# Mutating a nanobody against a Luteimonas EFTu/EF1A domain protein

The binder covers a patch of surface loops on the translation elongation factor EFTu/EF1A C-terminal domain-containing protein from Luteimonas. The patch combines exposed hydrophobic rings with positively charged side chains, and the binder is a nanobody (VHH) of 119 residues. All structures and binding effects described here come from computation, not experiment.

Target sequence, possibly a single domain of the protein: MRKTSTLLAATVLSACAAAAANDAQPRGYGVGEEIPVTLTLHTSNGEPRGRQTPIFSKYRPTVSFAGGPEIVCSVSIPRQVRSIAPGQTAEASLNCQEAVAVAPAATGFVVLERGRQIGTGEVRLPPAP

Starting nanobody: QVQLAETGGGLVQPGGARTLSCAASESVSRMFFVGWYRQAPGKPRELVAEIRIDGDLDYGDSLKGRFTISRDNAANTVNLQMNNLAPEDTALYYCNAYVYRNGRDYDYWGQGTQVTVSS

Structure prediction before any mutation:
Amino acid sequence: MRKTSTLLAATVLSACAAAAANDAQPRGYGVGEEIPVTLTLHTSNGEPRGRQTPIFSKYRPTVSFAGGPEIVCSVSIPRQVRSIAPGQTAEASLNCQEAVAVAPAATGFVVLERGRQIGTGEVRLPPAP
Amino acid sequence: QVQLAETGGGLVQPGGARTLSCAASESVSRMFFVGWYRQAPGKPRELVAEIRIDGDLDYGDSLKGRFTISRDNAANTVNLQMNNLAPEDTALYYCNAYVYRNGRDYDYWGQGTQVTVSS
């Protein structure tokens, strides 16, 4: 059976994937768990055209992690930061309505309003254990 | 340019109450944040309470329950009701407004009103 030879190759790939997976092991975040991020809003006049006003804590956009499905997340902005204006970058956190897995090699995400990309960001993963 | 004028400071006995009022030269309902900070001698300025343009409220740590912020759109004021005052509440209280306009953010401060809680 030729697919059992593929099983042997899958076993070798599994061993290689396990070795590579030590550098790429995803970090899981449960529903409602804080995901530390760096968030950048597009400029108001950019391409794609960004928001015309700042965002605040409890803002509920959709977020696509590493090209995945759009997930509703709430943004938490530190009190000392107050808001994130168009064109600004700040540290914040996301609390998402679905579980999210973030690979160290693919920490990027996009932020959308009604299907339009209005910002980008990176998940701030903790140091490797 | 937003101008902010605080009133209502003064000397208060421990356990007493006081209302501070901040009159603004522009509509408080269109300010992105409007509220109160305080600074005691030798301490950094700290948030007391603020109102976000969508009506969301934020209070300084351990002040919720004793202090209540409100916005009076008809009078164009932001009011701080302070209850059960203690000597640690002695400070210069500042009105603050944050406005986002024409792609820029602006922070405006009043000159402050002193609240002193006697022992």
């Amino acid at each position: 059976m030729r697919k059992t030879s593929t099983l042997l190759a899958a076993t070798v790939l599994s061993a290689c994937a396990a070795a590579a997976a030590n550098d790429a092991q995803p970090r899981g975040y449960g529903v409602g768990e804080e995901i530390p991020v760096t968030l950048t809003l597009h400029t108001s006049n950019g391409e794609p055209r960004g928001r015309q006003t700042p965002i605040f804590s409890k803002y509920r956009p959709t977020v696509s992690f590493a090209g995945g499905p759009e997930i509703v997340c709430s943004v938490s902005i530190p009190r000392q930061v107050r808001s994130i204006a168009p064109g600004q970058t700040a540290e914040a956190s996301l609390n998402c309505q679905e579980a999210v897995a973030v690979a160290p090699a693919a920490t990027g995400f996009v932020v959308l309003e009604r299907g339009r990309q209005i910002g980008t960001g990176e998940v701030r993963l903790p140091p490797a254990p | 340019q937003v101008q902010l004028a605080e009133t209502g400071g003064g000397l208060v006995q421990p356990g007493g109450a006081r209302t501070l009022s901040c009159a603004a030269s522009e509509s408080v309902s269109r300010m992105f944040f409007v509220g109160w900070y305080r600074q005691a001698p030798g301490k950094p300025r700290e948030l007391v309470a603020e109102i976000r343009i969508d009506g969301d409220l934020d209070y300084g740590d351990s002040l919720k329950g004793r202090f209540t912020i409100s916005r009076d759109n008809a009078a164009n004021t932001v009011n701080l009701q302070m209850n059960n005052l203690a000597p640690e509440d002695t400070a210069l209280y500042y009105c603050n407004a944050y406005v986002y306009r024409n792609g820029r953010d602006y922070d405006y401060w009043g000159q402050g009103t002193q609240v002193t809680v006697s022992s």

Numbering runs sequentially along each chain and follows no antibody scheme. In the starting model, the nanobody's CDR loops and some framework residues meet the target's P54 and F56, its basic K58, R79 and R82, and nearby S57, S83 and A85. Every mutation is in the binder, and each trial builds on the best design so far.

## Trial 1: F32S, I53Y, D58G and Y98H

F32 in CDR1 rests against the target's P54 and F56, and I53 in CDR2 also meets F56. D58 in CDR2 forms a salt bridge with target R79, while Y98 in CDR3 lies along target R82 and hydrogen-bonds to S83.

Versus the starting design, this variant is predicted to bind far worse. It cannot be placed reliably, so its contacts are unknown. Serine offers little hydrophobic surface and glycine cannot pair with arginine, either of which could contribute. The mutations are dropped.

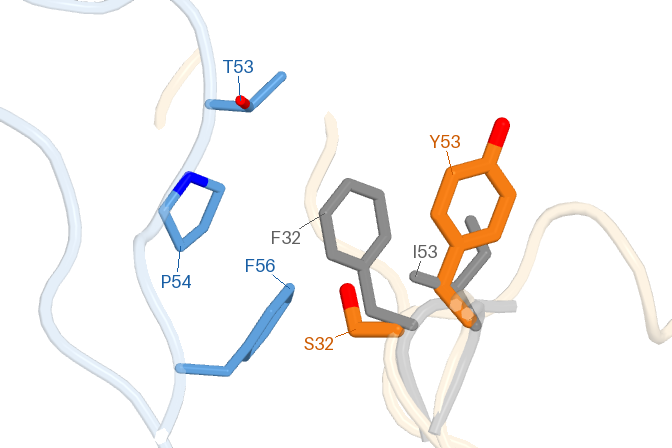
F32S and I53Y near target T53, P54 and F56, with the variant laid onto the earlier pose, old side chains in gray, new ones in orange and target residues in blue. These views use one predicted model apiece and draw its polar contacts as dashes; the text follows the consensus of the predictions, so the two can differ.

## Trial 2: Y59L and N96R

Y59 in CDR2 hydrogen-bonds through its backbone to target R79, and N96 in CDR3 hydrogen-bonds to target R82.

The variant's predicted grip on the target is looser than before, and its position is uncertain. Leucine keeps the backbone groups, so suspicion leans toward N96R, which puts a long, positive side chain where a small, neutral partner of R82 stood. Neither mutation is kept.

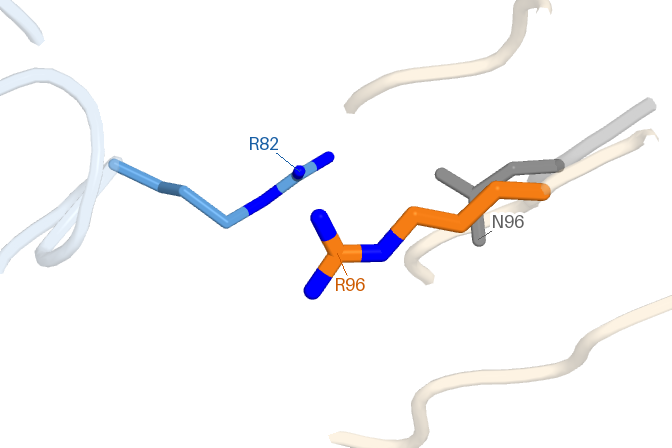
N96R beside target R82.

## Trial 3: F32Y, D56N, Y98W and D107L

F32 covers the target's P54 and F56, and Y98 touches its R82 and S83. D56 in CDR2 lies against target K58 and pairs with its charge, while D107 in CDR3 forms a salt bridge with R82.

The computed affinity trails that of the starting design, and no dependable binding arrangement emerges. Neutralizing both aspartates may cost attraction to this basic surface, though the enlarged rings could also matter. The starting design stays.

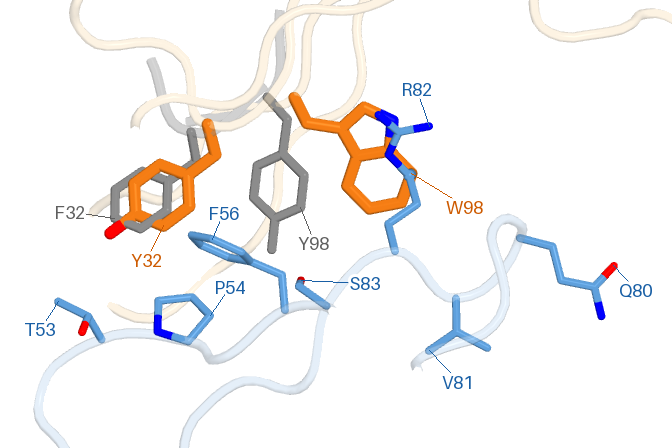
F32Y and Y98W with target residues including P54, F56, R82 and S83.

## Trial 4: R52K, D58S, Y100F and D107H

R52 in CDR2 lies against target F56 and hydrogen-bonds to the backbone of S57. Y100 in CDR3 contacts target P54 and A85, while D58 and D107 pair with target R79 and R82, respectively.

This variant is expected to engage the target much less strongly than the starting design, and the model leaves its placement unresolved. Acidic partners are again removed, and lysine lacks arginine's flat, hydrogen-bonding tip. These possible costs cannot be separated, and the set is discarded.

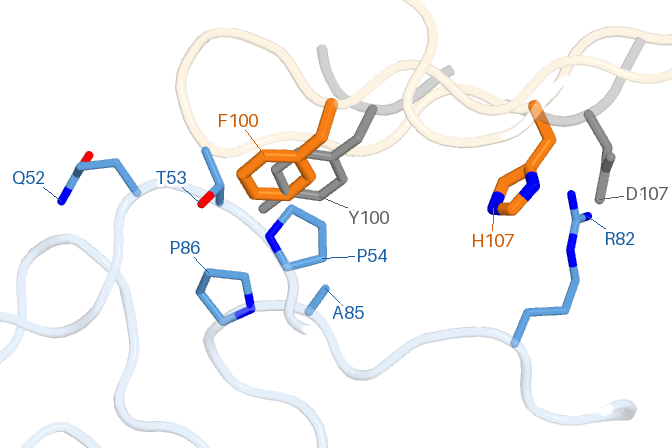
Y100F and D107H with target residues including P54, R82, A85 and P86.

## Trial 5: D56H and D107R

The binder's D56 and D107 form salt bridges with the target's K58 and R82, respectively.

Introducing these mutations is predicted to lower binding sharply, with no trustworthy model of the complex. Histidine gives up the negative charge facing K58, and arginine reverses the one facing R82, so poorer charge matching is a likely cause. Both aspartates stay.

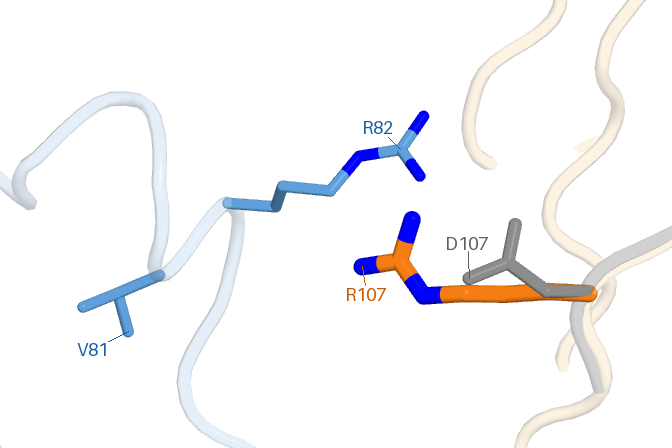
D107R near target V81 and R82, with the variant laid onto the earlier pose.

## Trial 6: F33I and R52P

F33 in CDR1 touches both F56 and R82 of the target. R52 also meets F56 and bonds to the S57 backbone.

Predicted binding after these mutations is much weaker, and the binder has no well-defined position. Isoleucine lacks the broad face of a ring, while proline cannot supply arginine's hydrogen bond and may distort CDR2. Neither is carried forward.

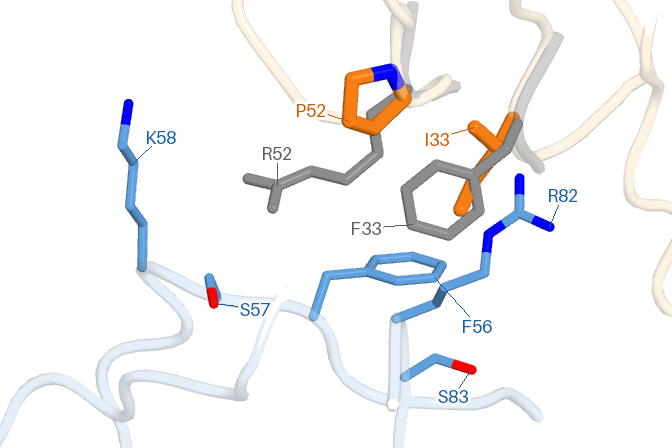
F33I and R52P near target F56, S57, K58, R82 and S83, with the variant laid onto the earlier pose.

## Trial 7: F32L and R104K

F32 rests on the target's P54 and F56. R104 in CDR3 has no persistent contact with the target.

Versus the starting design, this variant is predicted to bind better, and it becomes the best design so far. L32 keeps the F56 contact but not the one with P54, and K104 also stays clear of the target. Elsewhere, binder D105 gains a hydrogen bond to target Q88, while the salt bridge from framework D61 to R79 and the bond from Y98 to S83 disappear.

Leucine evidently can supply the hydrophobic contact at position 32. The mixed contact changes do not explain the gain, however, and neither mutation can claim it alone.

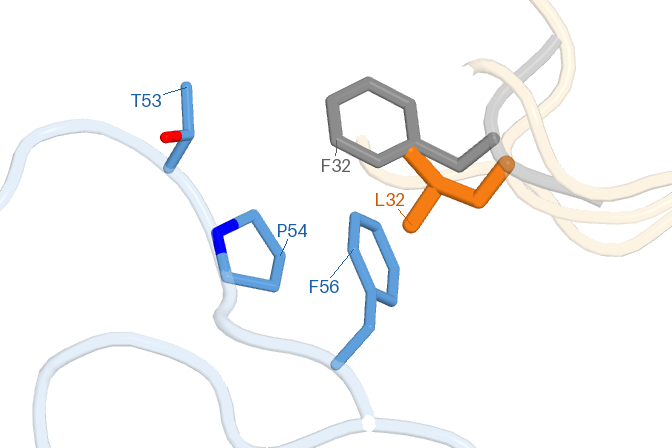
F32L beside target T53, P54 and F56.

## Trial 8: F33Y, R52G, Y59H and N96I

F33 and R52 both contact target F56, with F33 also reaching R82 and R52 the S57 backbone. Y59 now only grazes target R79, and N96 hydrogen-bonds to R82.

The modelled grip is far looser than before, and the variant cannot be positioned with confidence. Glycine and isoleucine remove side-chain hydrogen bonding on different parts of the site, which plausibly contributes. The design from trial 7 stands.

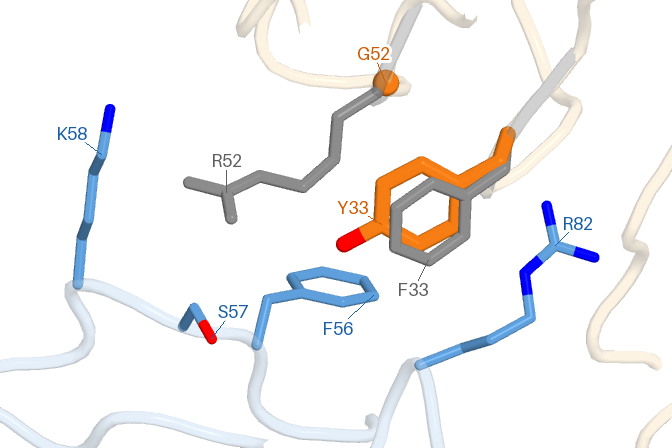
F33Y and R52G near target F56, S57, K58 and R82, with the variant laid onto the earlier pose.

## Trial 9: V28I and V99T

Neither V28 in CDR1 nor V99 in CDR3 touches the target consistently.

The predicted affinity falls far below that of the best design so far, and the binding arrangement becomes uncertain. The contacts offer no explanation. An indirect effect on loop shape is possible in this background, and the pair is set aside.

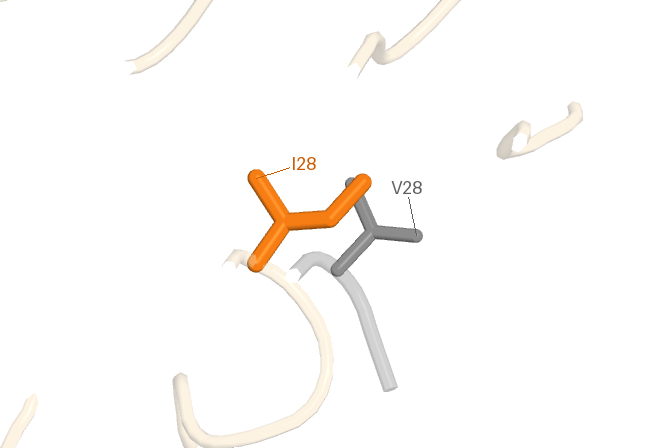
V28I, with no target residue close enough to be drawn.

## Trial 10: Y100K and D105M

Y100 lies against the target's P54 and A85, and D105 in CDR3 hydrogen-bonds to its Q88.

The variant is expected to engage the target much less strongly than the best design so far, and it yields no reliable placement. A flexible, charged lysine is probably a poor replacement for a ring over proline and alanine, though losing the polar group at 105 may also count. Both mutations are dropped.

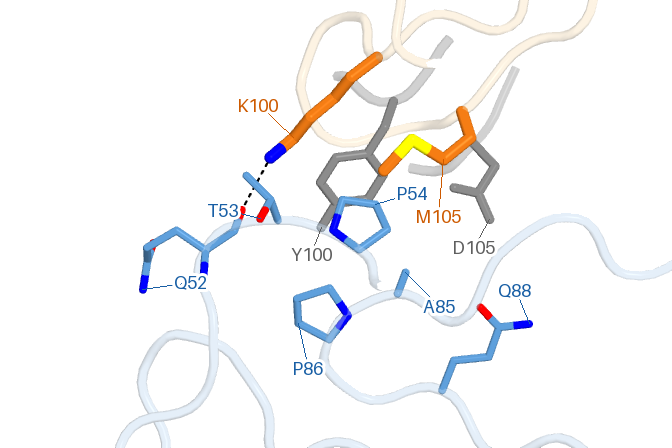
Y100K and D105M with target residues including P54, A85, P86 and Q88.

## Trial 11: F33Y and D56F

F33 contacts target F56 and R82, and D56 pairs with target K58.

Introducing this pair is predicted to reduce binding greatly, leaving the new contacts undetermined. The added hydroxyl at 33 may be hard to accommodate, and phenylalanine at 56 cannot balance lysine's charge. Neither change is retained.

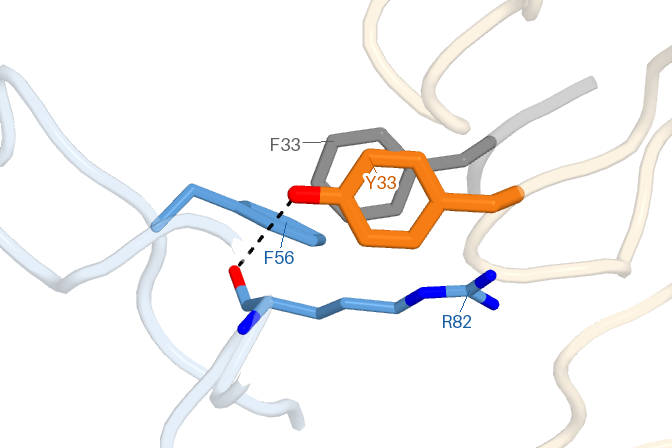
F33Y beside target F56 and R82.

## Trial 12: R52H, D56W, Y98D and Y100D

R52 meets target F56 and S57, and D56 pairs with K58. In CDR3, Y98 lies along target R82 and Y100 against P54 and A85.

Computed binding after these mutations is far weaker, with no credible placement. Aspartate might seem suited to a basic target, but here it replaces rings that provide contact surface, while the existing acid at 56 is lost. Extra negative charge apparently cannot compensate, and the set is discarded.

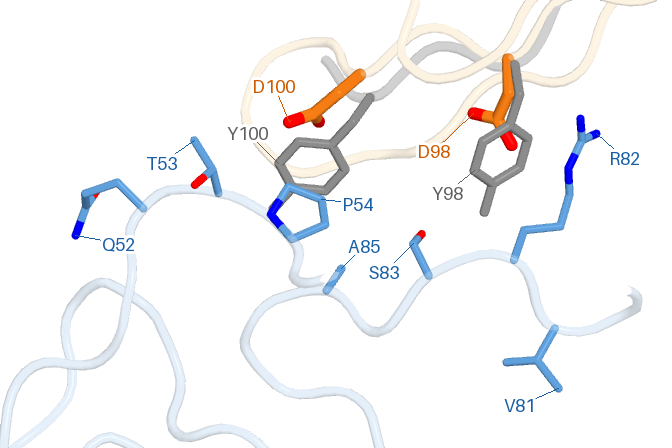
Y100D and Y98D near target residues including P54, R82, S83 and A85, with the variant laid onto the earlier pose.

## Trial 13: M31F and Y98R

M31 in CDR1 has no lasting target contact, and Y98 lies along target R82.

Versus the best design so far, this variant is predicted to bind far better, and both mutations are carried forward. R98 stays against R82 and hydrogen-bonds to target S83 and the backbone of V81, while F31 makes no regular contact. L32 now reaches target P54 and Y100 reaches P86, although D105 loses its bond to Q88.

Arginines can stack despite their like charges, and the binder's acidic partners of R82 may soften the repulsion. Arginine's reach and hydrogen bonding could offer what histidine, tryptophan and aspartate do not, but an indirect contribution from F31 remains possible.

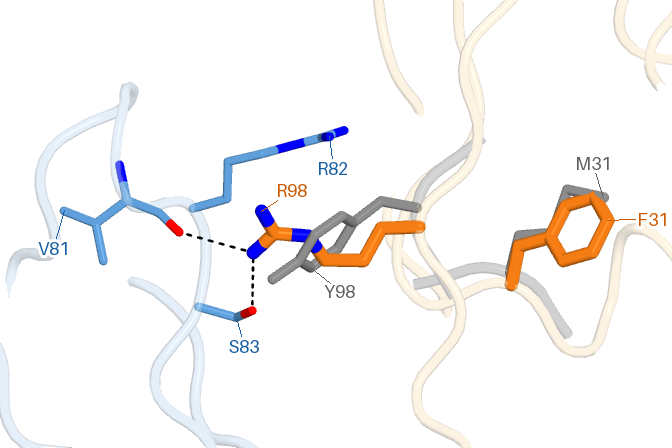
Y98R and M31F, with target V81, R82 and S83.

## Trial 14: V28I, E50Q, V99T and D105T

V28 and V99 remain without steady target contacts. E50 in CDR2 forms a salt bridge with target R82, and D105 only brushes target P54, S83, A85 and Q88.

The variant's predicted grip is tighter than before, so all these mutations are kept. Q50 holds R82 through a hydrogen bond, T105 skims A85, and I28 and T99 stay off the interface.

The contacts do not account for the improvement, but they suggest that a neutral partner for R82 suffices at 50. V28I and V99T accompany a large predicted loss in trial 9, so their effect appears to depend on the surrounding sequence.

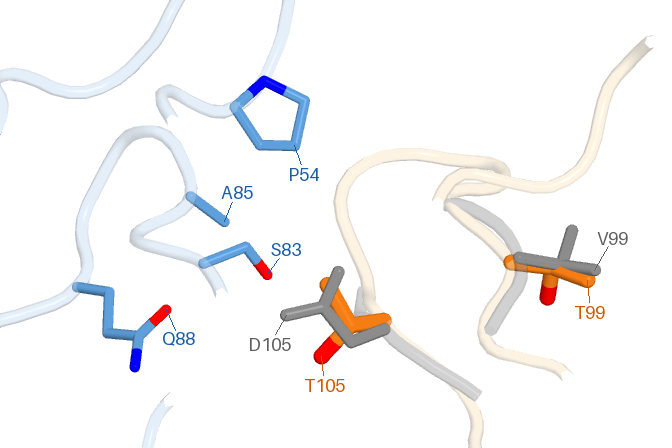
D105T and V99T, with target P54, S83, A85 and Q88.

## Trial 15: R52M and Y59L

R52 lies against target F56 and bonds to the S57 backbone. The backbone of Y59 again hydrogen-bonds to target R79.

The predicted affinity is far below that of the best design so far. M52 preserves the F56 contact but loses the bond to S57, whereas L59 keeps its backbone bond. Binder F33 gains contact with target S83, and the salt bridge between binder D56 and target K58 disappears.

Hydrophobic contact alone thus seems insufficient at 52, where arginine may also help align CDR2 with K58. Y59L could share responsibility, and both are dropped.

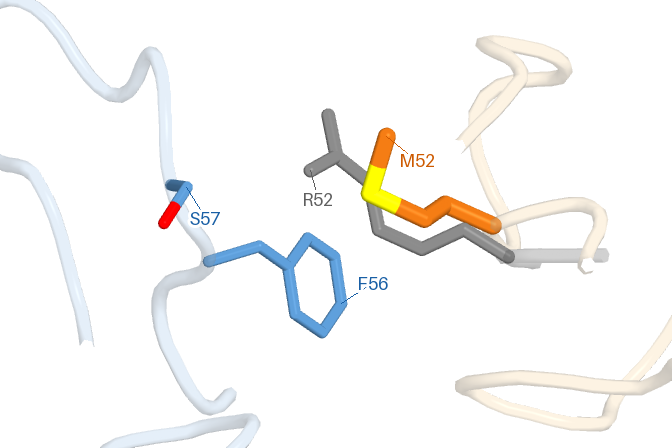
R52M beside target F56 and S57.

## Trial 16: R52E, D58L, Y59G and R98K

R52 contacts target F56 and S57, while D58 and the Y59 backbone hold R79. R98 meets target V81, R82 and S83.

This variant is expected to engage the target far less strongly than the best design so far, and its placement is unreliable. Glutamate cannot donate the bond to S57, leucine cannot pair with R79, and lysine may not reproduce arginine's hydrogen bonds. None of the mutations is kept.

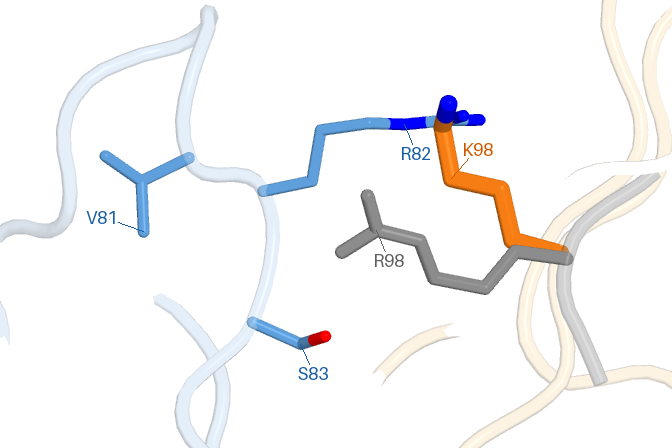
R98K near target V81, R82 and S83, with the variant laid onto the earlier pose.

## The best design and what the target wants

The best design overall comes from trial 14 and carries V28I, M31F, F32L, E50Q, Y98R, V99T, R104K and D105T. It is predicted to bind far better than the starting nanobody, and its interface is modelled with confidence.

Final sequence: QVQLAETGGGLVQPGGARTLSCAASESISRFLFVGWYRQAPGKPRELVAQIRIDGDLDYGDSLKGRFTISRDNAANTVNLQMNNLAPEDTALYYCNARTYRNGKTYDYWGQGTQVTVSS

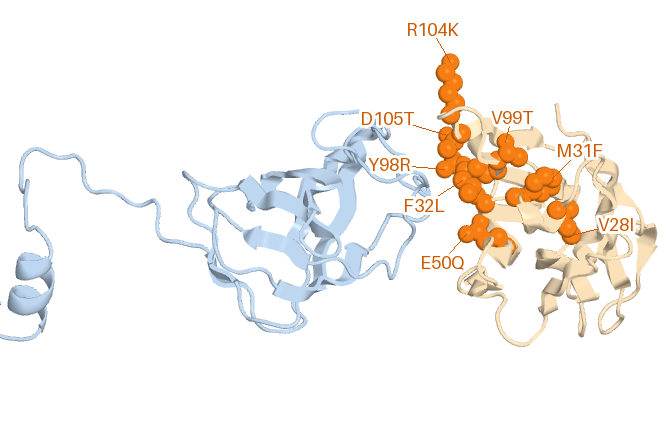
The final complex, with the target in pale blue, the binder in pale orange and side chains that differ from the start as orange spheres.

The predictions favor hydrophobic cover for the target's P54 and F56, supplied by binder L32, F33 and I53, with the Y100 ring spanning P54, A85 and P86. They also favor arginine at 52, which combines contact with F56 and a bond to the S57 backbone. Every variant that replaces it has weaker predicted binding.

The target's basic residues appear to want well-placed acids: binder D56 for K58, D58 and D61 for R79, and D107 for R82. L47 and the Y59 backbone add support at R79. Around R82, the favored arrangement also includes neutral hydrogen-bonding partners at 50 and 96, and an arginine at 98 that reaches V81 and S83. Charge matching alone would therefore be an incomplete guide.

Because every trial combines mutations, these preferences remain inferences. On that basis, the predictions advise against replacing R52 or F33, removing the acids at 56, 58 and 107, putting a long basic or hydrophobic residue at 96, or exchanging the ring at 100 for a charged side chain.